Substitutions in a minibinder against a DUF2017 family protein

The target is a DUF2017 family protein from Verrucomicrobiaceae: MRLTLLKEQELWQLSDMEEVHVELLRQAADDASMTDCPEGRQRLFPSPVPQDQRLREGEFLEDWNEYVTGELDTQFAEDVGTLLADLDGVEIHHTADEEPIDPRYLVKVPLDHAGAWFSSLNQARLMLDLKYALHPDGEHLQLQLDAGLDEGETLHERLAAYMRYEFFALIQEWLVRQVMAADQE

The starting design is a 68-residue minibinder: MSIRDDERKTILIALLKALYVVFGSDNNDDIVEKLIKVLAEYDDDEIDDEVFDEILAIVARFFIKELQ

Every structure and binding outcome described here is a computational prediction, not a measurement.

Q: Trial 1 makes p.Ala18Asn in helix 1 of the binder. How does it compare with the starting design?

A: It is predicted to bind more weakly. A polar amide replaces a methyl group, but neither design can be placed reliably on the target, so no contact explains the result. The starting sequence remains the working design.

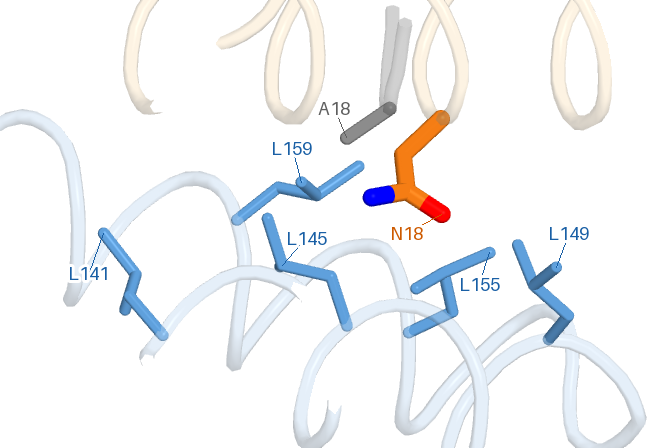
Binder p.Ala18Asn, with the old side chain in gray, the new one in orange, and target residues including Leu141, Leu155 and Leu159 in blue. Dashes in these pictures mark polar contacts in a single prediction; only those that persist from model to model count as bonds in the text.

Q: Trial 2 makes p.Leu56Asp in helix 3. What is the effect?

A: Predicted affinity is lower, and Leu56 stays. The binding position is uncertain before and after. Aspartate adds a charge and favors helices less than leucine does, either of which might matter.

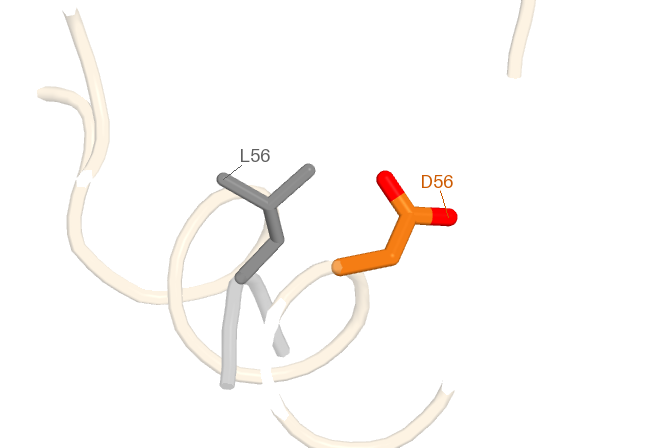
Binder p.Leu56Asp, with the old binder laid onto the new pose and no target residue near enough to draw.

Q: Trial 3 pairs p.Leu15Arg in helix 1 with p.Phe63Tyr in helix 3. How does the pair fare?

A: It is predicted to diminish binding and is dropped. Both substitutions make hydrophobic positions more polar, but without a dependable model of either complex, neither can be singled out.

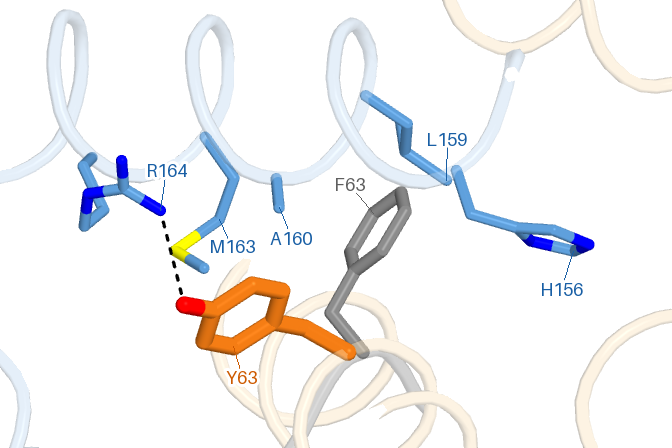
Binder p.Phe63Tyr near target His156, Leu159, Ala160, Met163 and Arg164.

Q: Trial 4 combines p.Arg4Thr and p.Val22Ile in helix 1 with p.Asp53Glu in helix 3. What follows?

A: The variant is inferior by the score, and none of the three is kept. It removes a positive charge, enlarges a hydrophobic side chain and lengthens an acidic one. Placement on the target is still uncertain, so contacts offer no explanation.

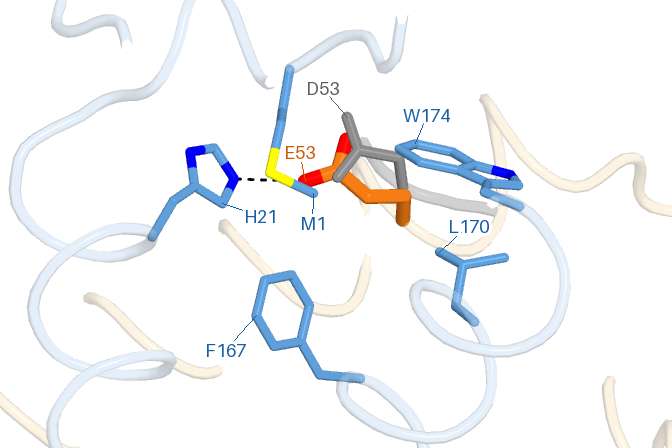
Binder p.Asp53Glu near target Met1, His21, Phe167, Leu170 and Trp174.

Q: Trial 5 introduces p.Ala14Lys and p.Lys17Glu in helix 1. What happens?

A: The pair is predicted to boost binding, and both enter the working design. The binder now takes a credible position on the target. Its Lys14 grazes target Leu141 and Tyr162, while its Glu17 has no consistent partner there. Opposite charges three residues apart can stabilize a helix, which may contribute, but these light contacts do not reveal which substitution matters.

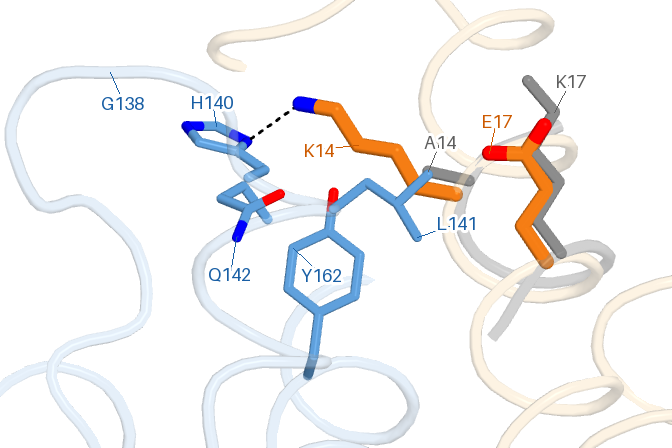
Binder p.Ala14Lys and p.Lys17Glu near target His140, Leu141, Gln142 and Tyr162.

Q: Trial 6 makes p.Glu17Pro in helix 1. How does the design respond?

A: Predicted affinity is far lower, so Glu17 stays. Although the glutamate makes no lasting target contact, the variant loses its defined position. Proline lacks the backbone NH needed for helical hydrogen bonding and probably distorts helix 1.

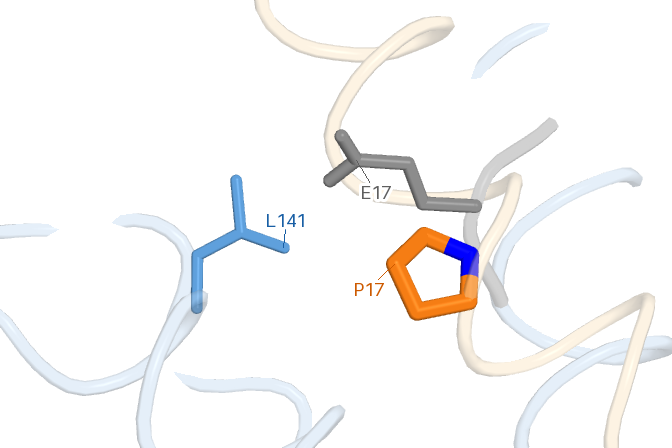
Binder p.Glu17Pro near target Leu141.

Q: Trial 7 makes p.Asp5Ala near the start of helix 1. What is the outcome?

A: The substitution is predicted to be damaging and is discarded. Binder Asp5 only brushes target His135 and Tyr165, yet the alanine variant cannot be placed reliably. Such faint contacts explain little. The acid may instead stabilize the helix's amino-terminal end.

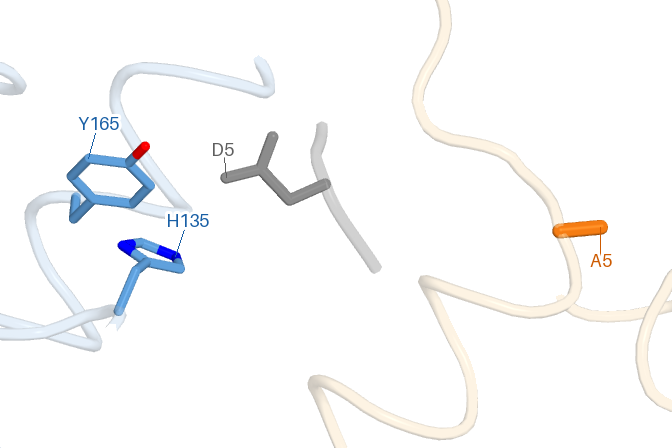
Binder p.Asp5Ala, with the variant laid onto the earlier design's pose, near target His135 and Tyr165.

Q: Trial 8 makes p.Ala57Lys in helix 3. How does it compare?

A: It is predicted to be tolerated, with essentially no change, and the working design keeps Ala57. The alanine skims target Glu18, Val20 and His21, whereas lysine rests against them and forms a salt bridge with Glu18. Meanwhile, binder Glu66 stops packing against target His156, which may offset the gain.

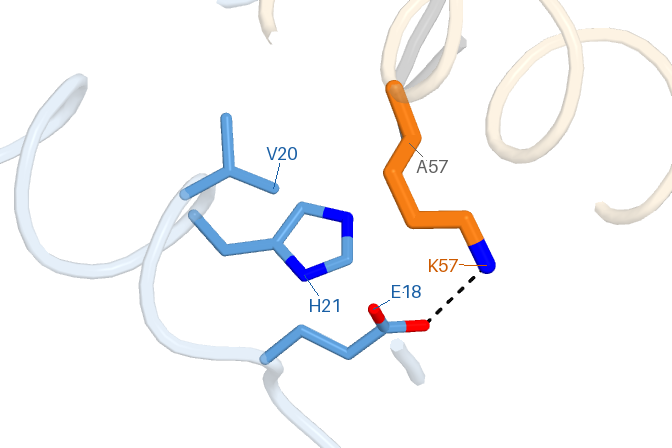
Binder p.Ala57Lys near target Glu18, Val20 and His21.

Q: Trial 9 combines p.Ala60Tyr and p.Glu66Ala in helix 3. What results?

A: The variant is predicted to bind much more weakly and is set aside. In the working design, binder Ala60 sits against target Met163, and binder Glu66 packs against and hydrogen-bonds to target His156. The variant has no dependable binding position. Tyrosine may be too bulky for the space, or the lost hydrogen bond may matter, and this trial cannot separate the two.

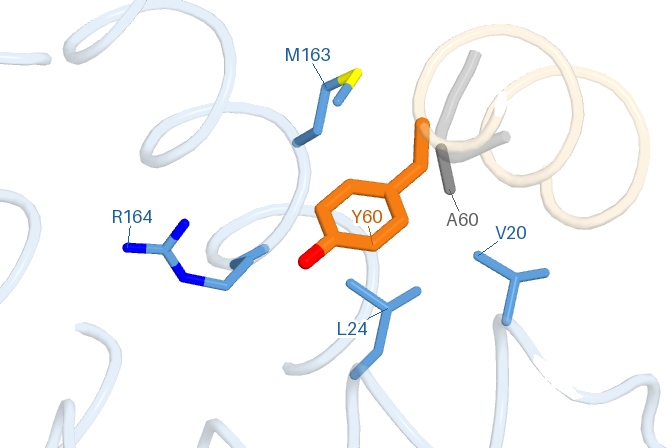
Binder p.Ala60Tyr near target Val20, Leu24, Met163 and Arg164.

Q: Trial 10 brings p.Ile3Thr, p.Ala18Arg and p.Leu19Met into helix 1. How do they fare?

A: Together they are predicted to diminish binding sharply, and none is kept. Binder Ile3 had packed against target Phe118, Ala169, Gln172 and Glu173, with a backbone hydrogen bond to Arg125. Binder Ala18 had rested on target Leu159, which binder Leu19 touched lightly. The variant's placement is uncertain. Reduced hydrophobic packing at position 3 and a long, charged arginine beside the target leucine are both plausible causes.

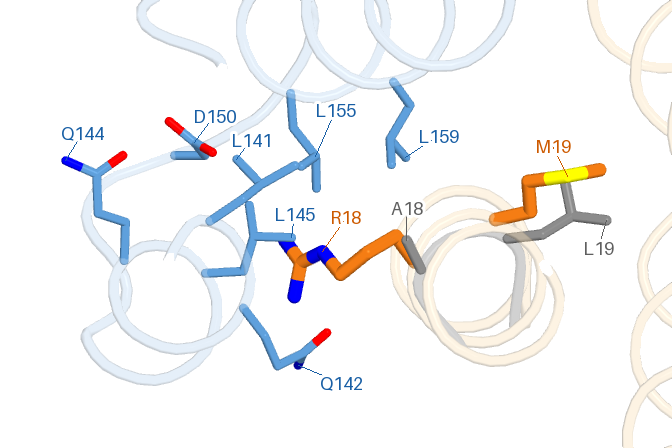
Binder p.Ala18Arg and p.Leu19Met near target residues including Leu141, Leu145, Leu155 and Leu159.

Q: Trial 11 makes p.Ser25Arg in the loop after helix 1. What is the effect?

A: It is predicted to be advantageous, and Arg25 is carried forward. Neither serine nor arginine contacts the target consistently, so local contacts do not explain the gain. Elsewhere, binder Ala60 gains packing with target Val20 and binder Glu66 loses it with target His156, suggesting a small shift in how the binder sits.

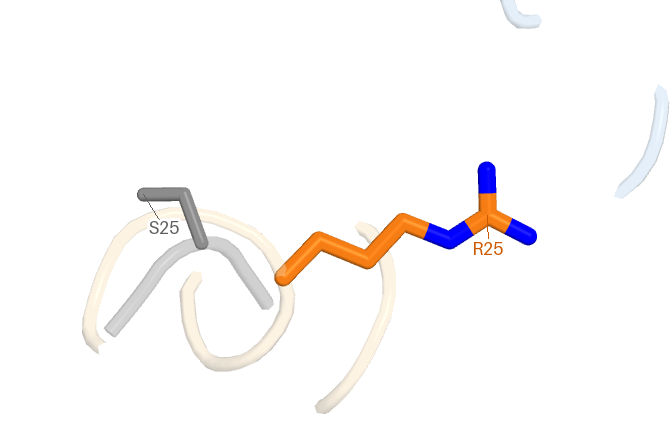
Binder p.Ser25Arg, with no target residue near enough to draw.

Q: Trial 12 combines p.Ala18Gly in helix 1 with p.Phe63Leu and p.Leu67Ser in helix 3. What happens?

A: The variant is predicted to bind more tightly, and all three join the working design. Binder Leu63 keeps the phenylalanine's packing against target His156, Leu159, Ala160 and Met163 and adds a backbone hydrogen bond to His156. Binder Gly18 meets target Leu159 more lightly than alanine did, and binder Ser67 grazes target His156, where leucine had no regular contact.

Elsewhere, binder Arg61 settles against target Val20, binder Val22 loses packing with target Leu159, and binder Arg4 loses both its packing with target Ala169 and a hydrogen bond to the target Glu166 backbone. Smaller side chains may let the helices seat differently, but no single substitution can take the credit.

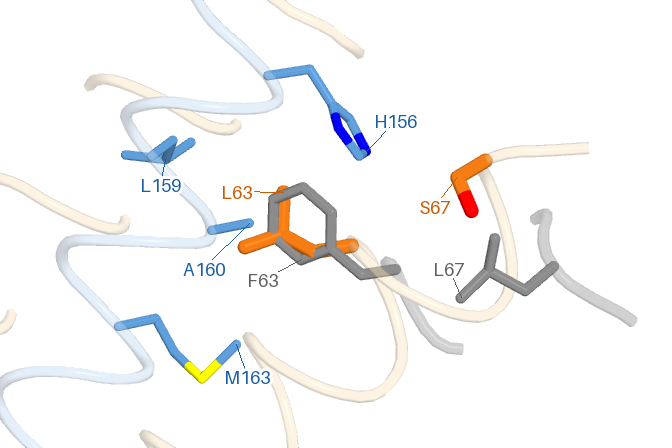
Binder p.Phe63Leu and p.Leu67Ser near target His156, Leu159, Ala160 and Met163.

Q: Trial 13 makes p.Leu15Thr in helix 1. How does it compare?

A: It is inferior by the score, so Leu15 stays. Leucine lies against target Tyr162 and Met163, while threonine only skims target Leu159 and Tyr162. The shorter, more polar side chain probably covers this hydrophobic patch less well. Helix 3 also adjusts without making up the loss: binder Asp53 and Leu56 gain packing with target Met1 and Glu166, respectively, and binder Ala60 trades target Val20 for Leu24.

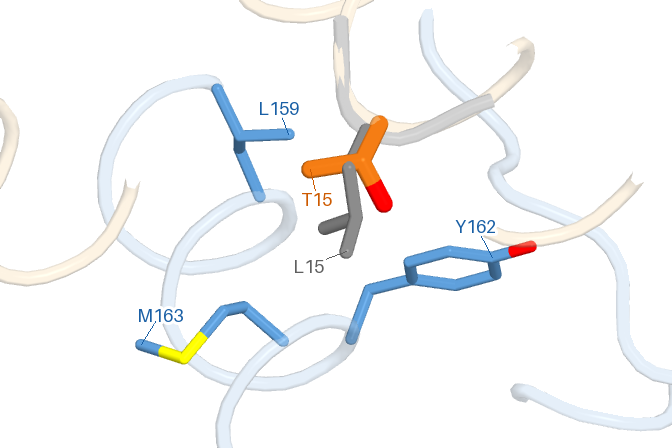
Binder p.Leu15Thr near target Leu159, Tyr162 and Met163.

Q: Trial 14 makes p.Asp53Glu alone in helix 3. What is the outcome?

A: Predicted affinity is higher, and Glu53 is adopted. Both acids hydrogen-bond to target His21 and the backbone of target Met1, but glutamate also packs against target Met1, His21, Leu170 and Trp174. Its extra methylene appears to add packing while preserving the polar contacts.

Binder Lys14 and Val21 also gain packing with target His140 and Leu143, respectively. Binder Arg4 loses a salt bridge to target Glu166, and binder Val59 and Ala60 lose packing with target Met163 and Val20. The same substitution was part of the unfavorable combination in trial 4, where its companions or the different background may have hidden its value.

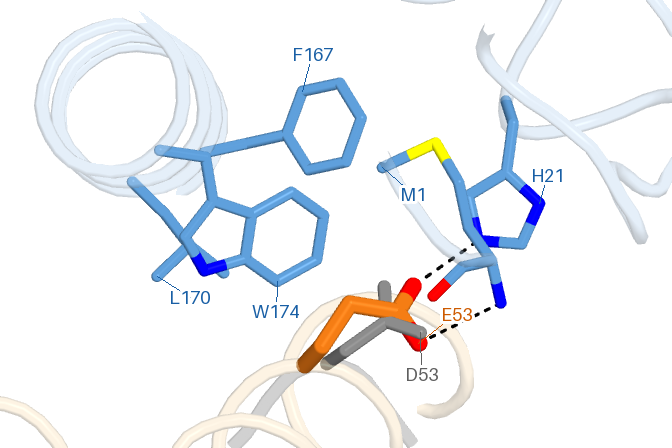
Binder p.Asp53Glu beside target Met1, His21, Phe167, Leu170 and Trp174.

Q: Trial 15 makes p.Val22Asn near the end of helix 1. How does the design respond?

A: It is predicted to bind more weakly, and Val22 stays. Valine nestles against target Leu155, His156 and Leu159, whereas asparagine retains only the leucines, which are probably poor partners for its amide. Binder Arg4 also loses its packing and salt bridge with target Glu173, and binder Glu7 its packing with target His140. New contacts from binder Val59 to target Met163 and from binder Ile64 to target Val20 apparently do not compensate.

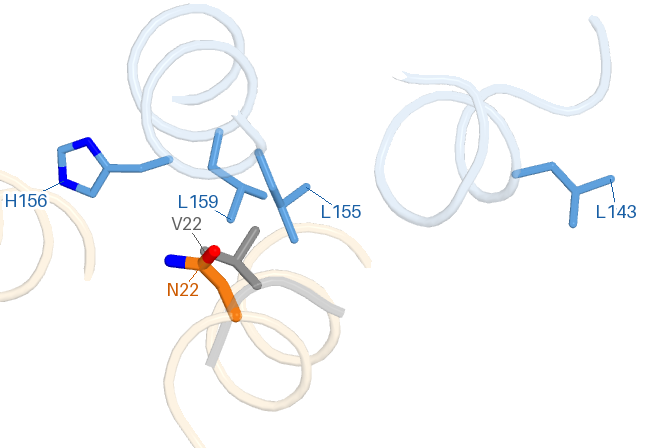
Binder p.Val22Asn near target Leu143, Leu155, His156 and Leu159.

Q: Trial 16 makes p.Asp49Asn in helix 3. What follows?

A: The substitution is predicted to diminish binding, so Asp49 stays. Aspartate forms a salt bridge with target Arg177 and both packs against and hydrogen-bonds to target Trp174, although it lies near the like charge of target Glu173. Asparagine packs against target Leu170 and Trp174 but loses both polar interactions, and binder Arg4 loses packing with target Glu173. The acid's attractions seem to outweigh its repulsion.

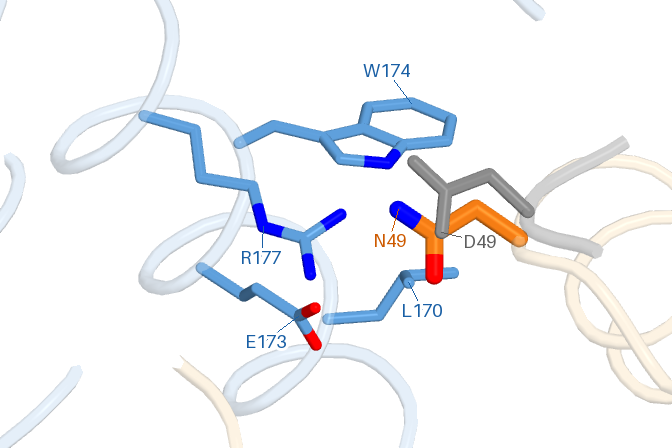
Binder p.Asp49Asn near target Leu170, Glu173, Trp174 and Arg177.

The best design overall comes from trial 14 and carries p.Ala14Lys, p.Lys17Glu, p.Ala18Gly, p.Ser25Arg, p.Asp53Glu, p.Phe63Leu and p.Leu67Ser. It is predicted to bind far more tightly than the starting design, with a confidently modelled interface.

Its sequence is: MSIRDDERKTILIKLLEGLYVVFGRDNNDDIVEKLIKVLAEYDDDEIDDEVFEEILAIVARFLIKESQ

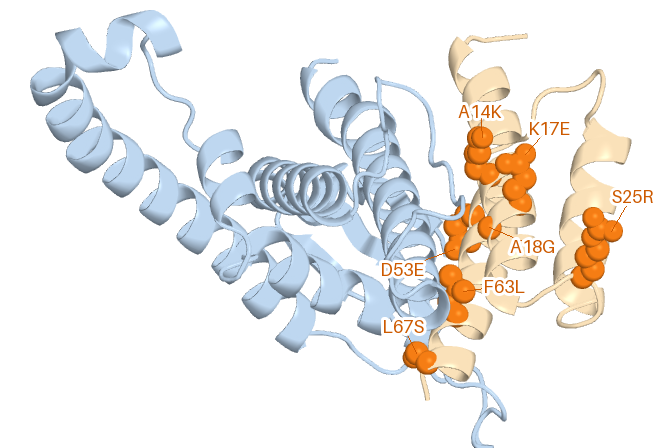
The whole final complex, with the target in pale blue, the binder in pale orange and side chains that differ from the start as orange spheres.

The predictions favor a binder that lays nonpolar side chains from two helices across the target's helical surface. On helix 1, Ile11 and Leu15 meet target Tyr162, while Leu19 and Val22 meet target Leu159. On helix 3, Phe52 covers target Leu170, Leu56 covers target Glu166 and Phe167, the small Ala60 fits against target Leu24 and Met163, and Leu63 lies on target Leu159 and Ala160.

Around this core, the predictions favor glutamate at binder position 53, reaching target Met1, His21, Leu170 and Trp174, and an acid at position 49 for target Trp174 and Arg177. The final model also pairs binder Arg4 and Arg8 with target Glu173 and binder Arg61 with target Glu18, and lays binder Lys14 against target His140 and Tyr162, although no trial isolates these residues.

The predictions argue against proline within helix 1, against the polar replacements tried at binder positions 15, 18, 22 and 56, and against removing the acid at position 5 or 49. Bulk at position 60 is also suspect, though it is tested only in combination.